Scientist: How does a binder grip a site that combines greasy helical side chains with loops whose backbone needs hydrogen-bond partners? That is the problem posed by this DeoR-like helix-turn-helix domain-containing protein from Streptomyces.

The target sequence is MPEQITRRGWLLLAIQGEPGPISTGRAEQLLATTPWSCHRNTARKDLRALHRRGLLRAVEANGRRTYTPTITGGGAG

The starting minibinder, 74 residues long, is MSREEVIREAEERAKGFSPRDASELIRLLREGRSLSPRVLMQVVRLFGANPRVAIRALRVLTYSPNGKELLQLQ

This is the structural model for those sequences.
Amino acid sequence: MPEQITRRGWLLLAIQGEPGPISTGRAEQLLATTPWSCHRNTARKDLRALHRRGLLRAVEANGRRTYTPTITGGGAG
Amino acid sequence: MSREEVIREAEERAKGFSPRDASELIRLLREGRSLSPRVLMQVVRLFGANPRVAIRALRVLTYSPNGKELLQLQ
């Protein structure tokens, strides 16, 4: 199978460009800008999978779960 | 498809971007020799969604030790 960018790979890259933690709703909005036609439940599953792989951190506040990328990316530090 | 076709498509799509983003995208497409033209064209087709994400995608895919994992996330 040839290499290609996947929906989850794209979502991770998009989250890394966000100014702060993102919700499931924000992830749905990000995916909606792509050809992968997605529902909120799809976005929730993608975030959970990325978190399970250690690529996102989950933050819980006021009954809300949001996500940020794990810090070890290739940014300035 | 050929790498030249990818570059030509990228130049057309980048006309609405800042000159800095456009130049960086084209440079990265040319340096991405380890990536197939199909993957590169996929990135080009996502330019309209977010040029900064496209730039990050090319950098990760080309230079990051974990870049190939992004192609296989399901």

Colleague: Every verdict on binding here is computed from predicted structures, with nothing measured. At the start, the binder's third helix meets the target's N-terminal loop, W10 and P35. Its fourth helix reaches target I5, L13 and Q16, while its fifth helix and tail hydrogen-bond to target T6 and R8.

Scientist: Does G to V at position 48, in the binder's third helix, weaken the interaction?

Colleague: No, the predicted interaction tightens greatly, and this becomes the best design so far. Neither residue makes steady contact with the target. Elsewhere, binder N50 and A54 settle against target W10, while binder Q42 leaves target Q4 and binder V60 leaves target L13. Replacing a flexible glycine may steady this part of the fold, helping indirectly.

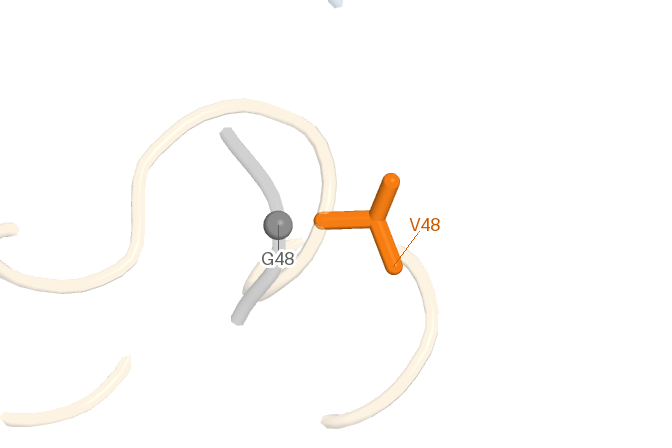
G to V at position 48, with the old residue gray and the new orange; target residues, blue in close-ups, are too distant to appear. Here and below, any dashes link polar atoms that lie close in one sampled model; some don't hold up in repeat predictions, and the text doesn't count them.

Scientist: K to M at position 68, in the fifth helix: gain, loss, or wash?

Colleague: A predicted gain, and the edit is carried forward. Lysine has no steady partner, whereas methionine lies against target E3 and Q4, perhaps because its flexible, nonpolar chain suits their carbon stems. Binder L70 also picks up target L12, and binder Q72 hydrogen-bonds to the backbone of target P2.

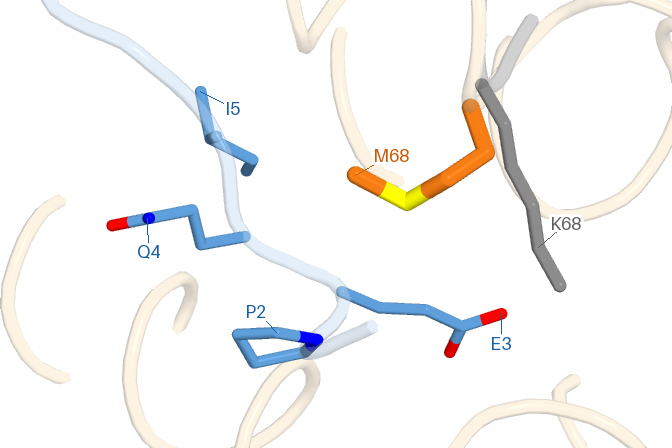
K to M at position 68, with target P2, E3, Q4 and I5.

Scientist: With A to S at position 49, in the third helix, would the binder hold on more firmly?

Colleague: No, the modelled hold is about the same, so alanine stays. Both residues touch target T33 and T34 and make a backbone hydrogen bond to T33. Serine adds a bond to T33's backbone, but binder Q72 loses target P2 and binder L73 loses target G9, which may offset it.

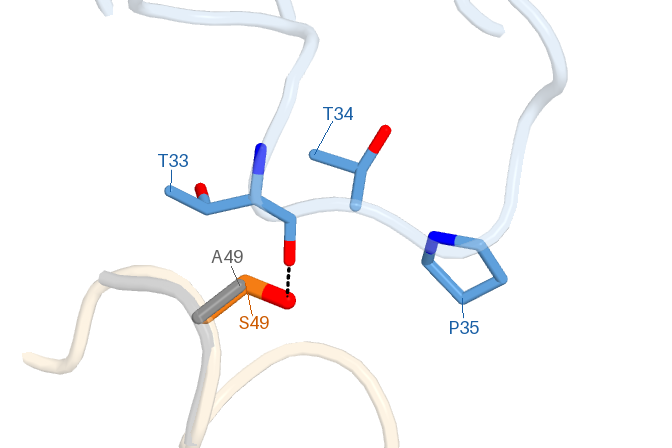
A to S at position 49, beside target T33, T34 and P35.

Scientist: Does A to G at position 54, in the fourth helix, weaken the interaction?

Colleague: Yes, severely, in the prediction. Alanine's methyl group rests on target W10, and glycine loses that contact. Binder L46 also leaves W10, and binder A49 trades target T33 for P35. New hydrogen bonds form elsewhere, but apparently cannot make up for lost packing and a probably looser helix.

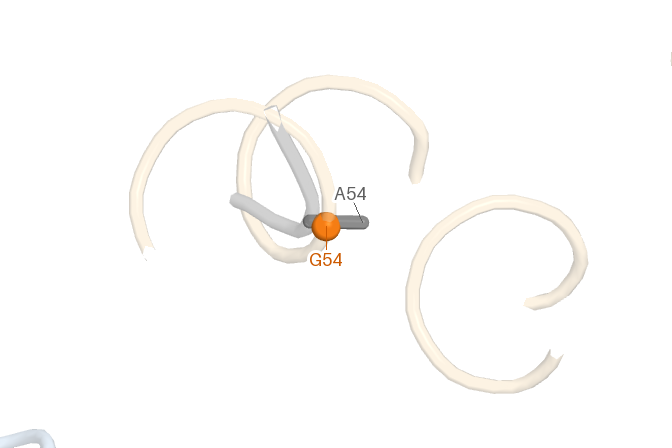
A to G at position 54, with the old binder laid onto the new pose and no target residue near enough to draw.

Scientist: A quick check on V to L at position 53, next door: gain, loss, or wash?

Colleague: A computed loss. Leucine touches target W10, L13 and A14 just as valine does, but binder M68 loses target Q4 and binder L70 loses target L12. The longer side chain may fit this hydrophobic patch less well and nudge the fifth helix.

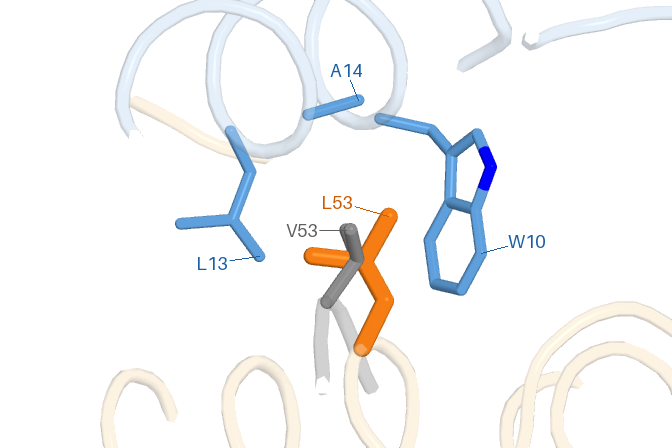
V to L at position 53, with target W10, L13 and A14.

Scientist: Would Q to L at position 72, in the fifth helix, give a firmer hold?

Colleague: No, a less firm one is predicted. Glutamine's hydrogen bond to target P2 disappears, and leucine finds no steady partner. Binder L71 also loses its backbone-to-backbone bond with target T6. That may matter more, since the serine candidate gives up the P2 bond without an overall penalty.

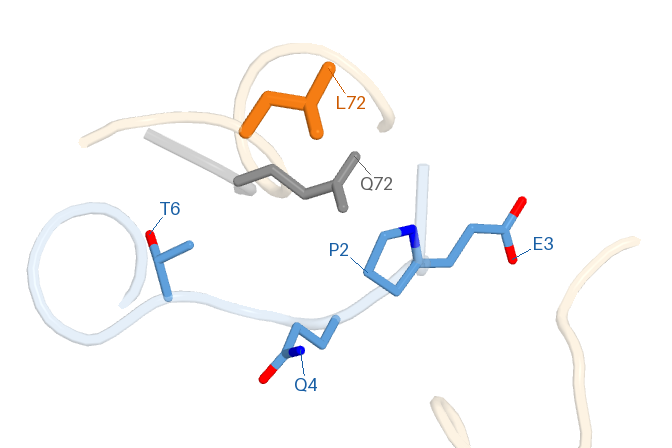
Q to L at position 72, near target P2, E3, Q4 and T6.

Scientist: Is the interaction weaker with V to A at position 39, in the third helix?

Colleague: Yes, it is modelled as weaker. Alanine keeps valine's contact with target E3, but binder M68 loses target Q4, and binder Q72 switches its hydrogen bond from target P2 to Q4. Valine's shape may help position the target's N-terminal loop.

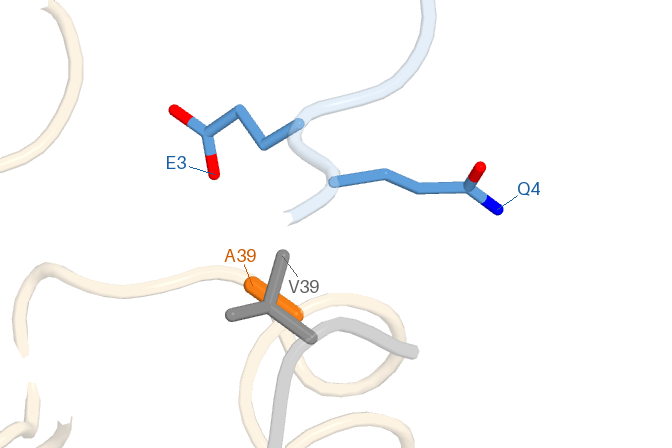
V to A at position 39, with target E3 and Q4.

Scientist: Is R to L at position 38, in the same helix, a gain, a loss, or a wash?

Colleague: A predicted wash, so arginine stays. It only grazes target P2 in the best design so far, and leucine makes no lasting contact, which suggests a peripheral position. Binder Q72 again lets go of target P2 at little apparent cost.

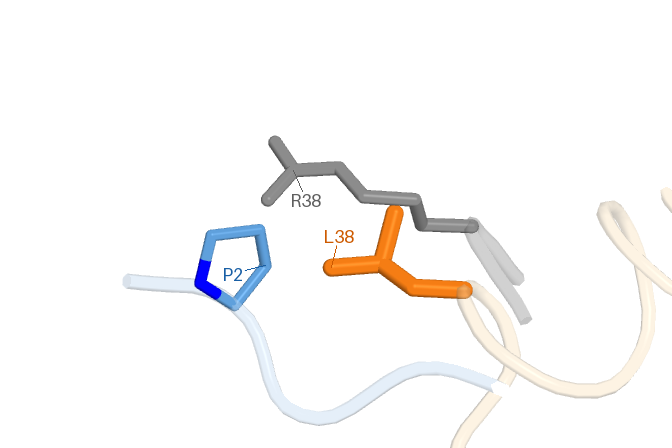
R to L at position 38, near target P2.

Scientist: Would the binder grip more firmly with L to N at position 70, in the fifth helix?

Colleague: No, it is expected to grip far less firmly. Leucine rests against target L12, and a polar amide plausibly suits that greasy neighbour poorly. This candidate has no reliably predicted placement on the target, however, so its contacts cannot confirm the explanation.

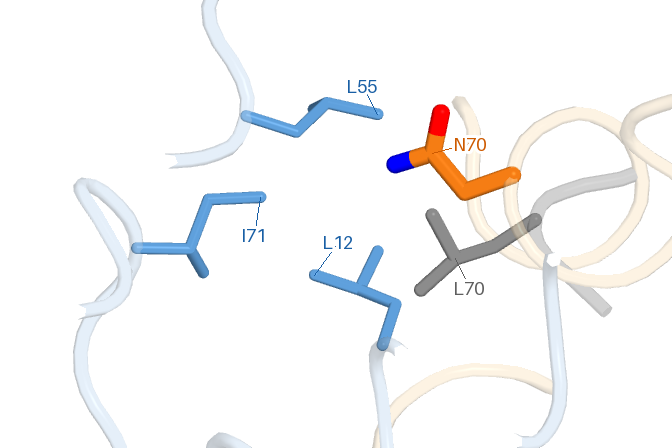
L to N at position 70, with the target's L12, L55 and I71.

Scientist: Does R to Q at position 56, in the fourth helix, weaken the interaction?

Colleague: No, the computed interaction is essentially unaffected, and arginine is kept. Arginine lies against target L13 and hydrogen-bonds to its backbone, while glutamine just brushes it. Binder R52 gains contact with target G17, so either that compensates or the original contacts contribute little.

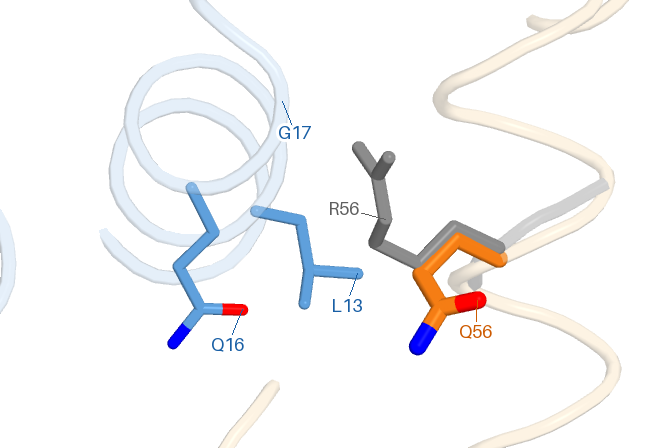
R to Q at position 56, with target L13, Q16 and G17.

Scientist: And R to P at position 56: gain, loss, or wash?

Colleague: A large predicted loss. Proline touches target Q16 and G17 instead of L13. Other binder residues move onto target W10 and L13, but binder A49 loses target T33 and T34. Since glutamine is tolerated, the likely problem is proline itself, which lacks the backbone NH that a helix uses and can distort it.

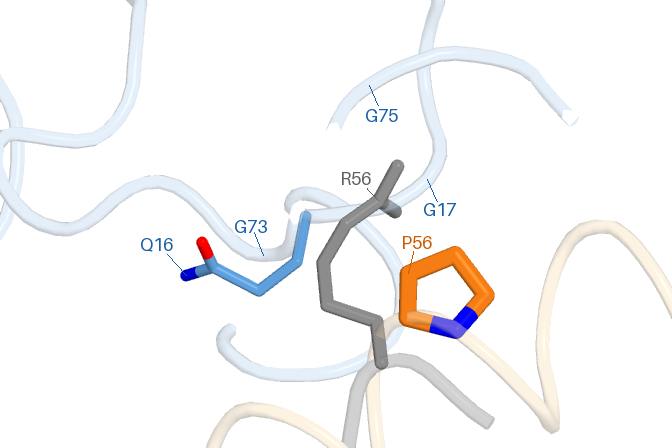
R to P at position 56, with the old binder laid onto the new pose and target Q16, G17, G73 and G75.

Scientist: Would L to I at position 71, in the fifth helix, make the hold firmer?

Colleague: No, the modelled hold is far weaker. Leucine nestles among target I5, G9 and L13 while its backbone bonds to target T6. Isoleucine keeps all of that except G9, yet the binder shifts, losing its A49 bond to target T33 and its M68 contact with target Q4. Branching nearer the backbone probably fits this space badly.

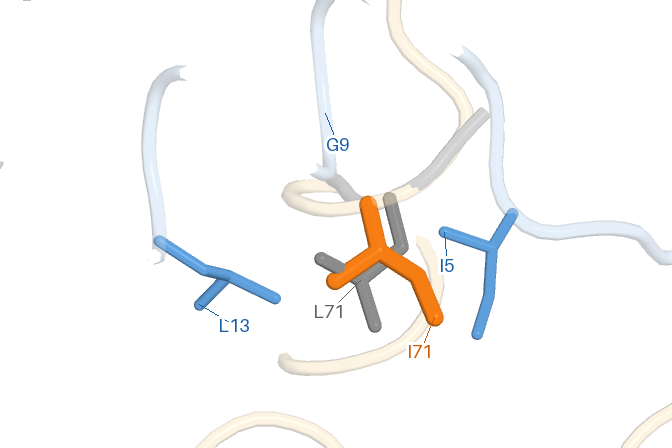
L to I at position 71, with target I5, G9 and L13.

Scientist: Back in the fourth helix, does V to A at position 53 weaken the interaction?

Colleague: Yes, the predicted weakening is large. Alanine retains target W10 and A14 but no longer reaches L13, and binder A49 loses its bond to target T33 and its contact with T34. With leucine also worse, valine seems to offer enough reach without excess bulk.

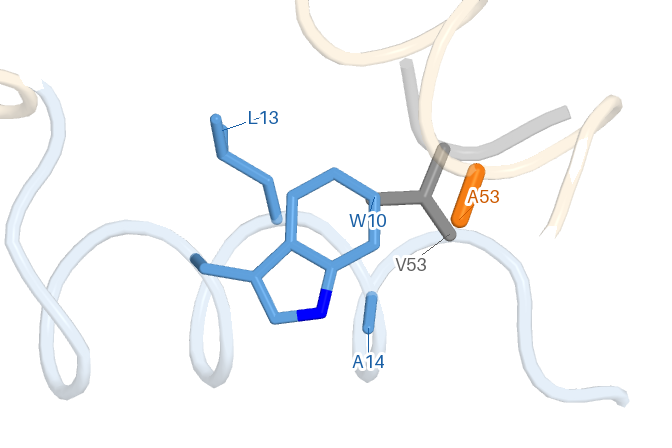
V to A at position 53, beside target W10, L13 and A14.

Scientist: How about Q to T at position 72, in the fifth helix: gain, loss, or wash?

Colleague: A computed wash, so glutamine remains. Threonine gives up the bond to target P2 and only skims Q4 and T6, while nearby binder residues lose some packing on target Q4, I5 and G9. Unlike leucine here, it preserves the backbone pairing of binder L71 with target T6, which may explain why it is tolerated.

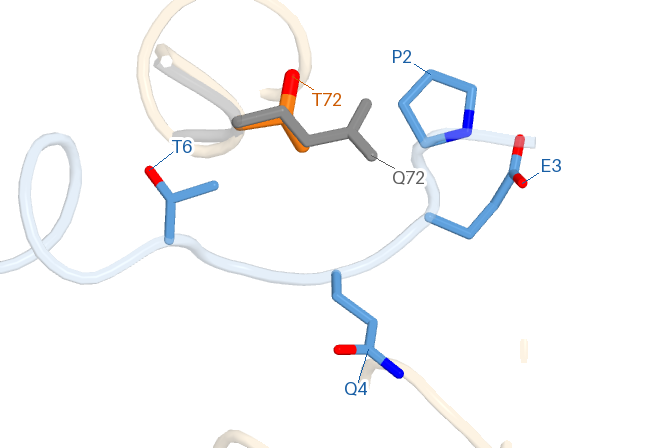
Q to T at position 72, with target P2, E3, Q4 and T6.

Scientist: Would V to Y at position 39, in the third helix, hold the target more firmly?

Colleague: No, less firmly, by prediction. Tyrosine keeps target E3 and adds Q4, but binder M68 loses that same Q4 and binder L70 loses target L12. The ring may crowd its neighbours. As alanine is also worse, a medium size seems to suit this position.

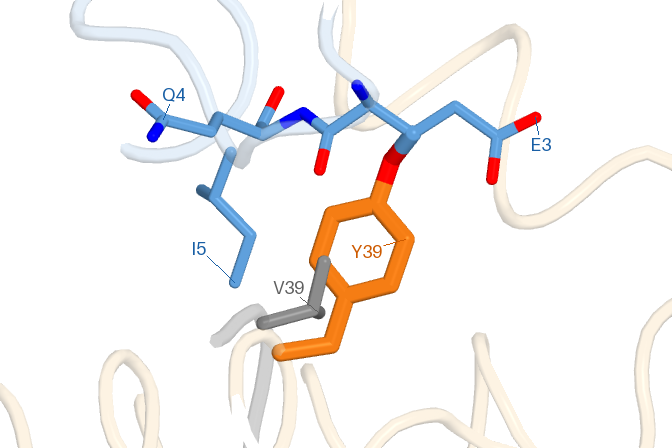
V to Y at position 39, with target E3, Q4 and I5.

Scientist: Does L to F at position 71, in the fifth helix, weaken the interaction?

Colleague: Yes, the modelled interaction is much weaker. Phenylalanine keeps target I5 and reaches W10, but loses G9, L13 and the backbone bonds to T6. The binder shifts, and its A49 and M68 lose contacts too. Taken with isoleucine, this suggests that shape matters here beyond hydrophobicity alone.

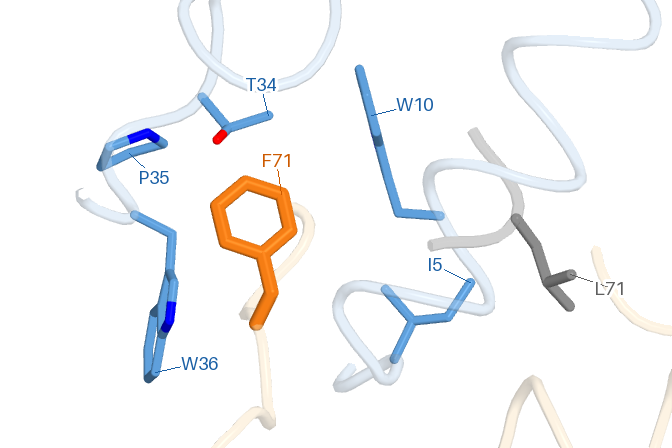
L to F at position 71, with the old binder laid onto the new pose and target I5, W10, T34, P35 and W36.

Scientist: Which candidate is best overall?

Colleague: The one combining G to V at position 48 with K to M at position 68. Its interface is confidently modelled, and it is predicted to bind far better than the starting design.

Its sequence is MSREEVIREAEERAKGFSPRDASELIRLLREGRSLSPRVLMQVVRLFVANPRVAIRALRVLTYSPNGMELLQLQ

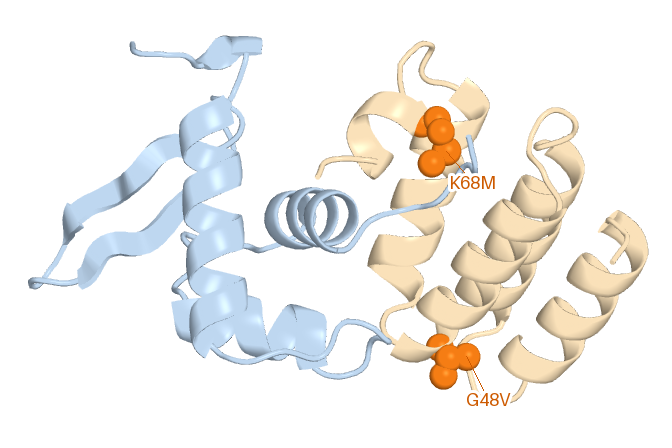
The whole final complex, with the target pale blue, the binder pale orange and the changed side chains, V48 and M68, as orange spheres.

Scientist: What does this target want from a binder, then?

Colleague: The predictions favor closely fitted nonpolar side chains against the target's helix: valine at binder position 53 on W10, L13 and A14, alanine at 54 on W10, and leucine at 70 on L12. Leucine at 71 addresses both sides of the chemical problem, fitting against target I5, G9 and L13 while its backbone pairs with T6. Along the target's N-terminal loop they favor valine at 39 and methionine at 68, and away from direct contact, valine over glycine at 48.

They tolerate leucine at 38, serine at 49, glutamine at 56 and threonine at 72, though none helps. They argue against glycine at 54, proline at 56, asparagine at 70 and leucine at 72, and against changing the size or branching at 39, 53 or 71, where even another hydrophobic side chain is expected to loosen the hold.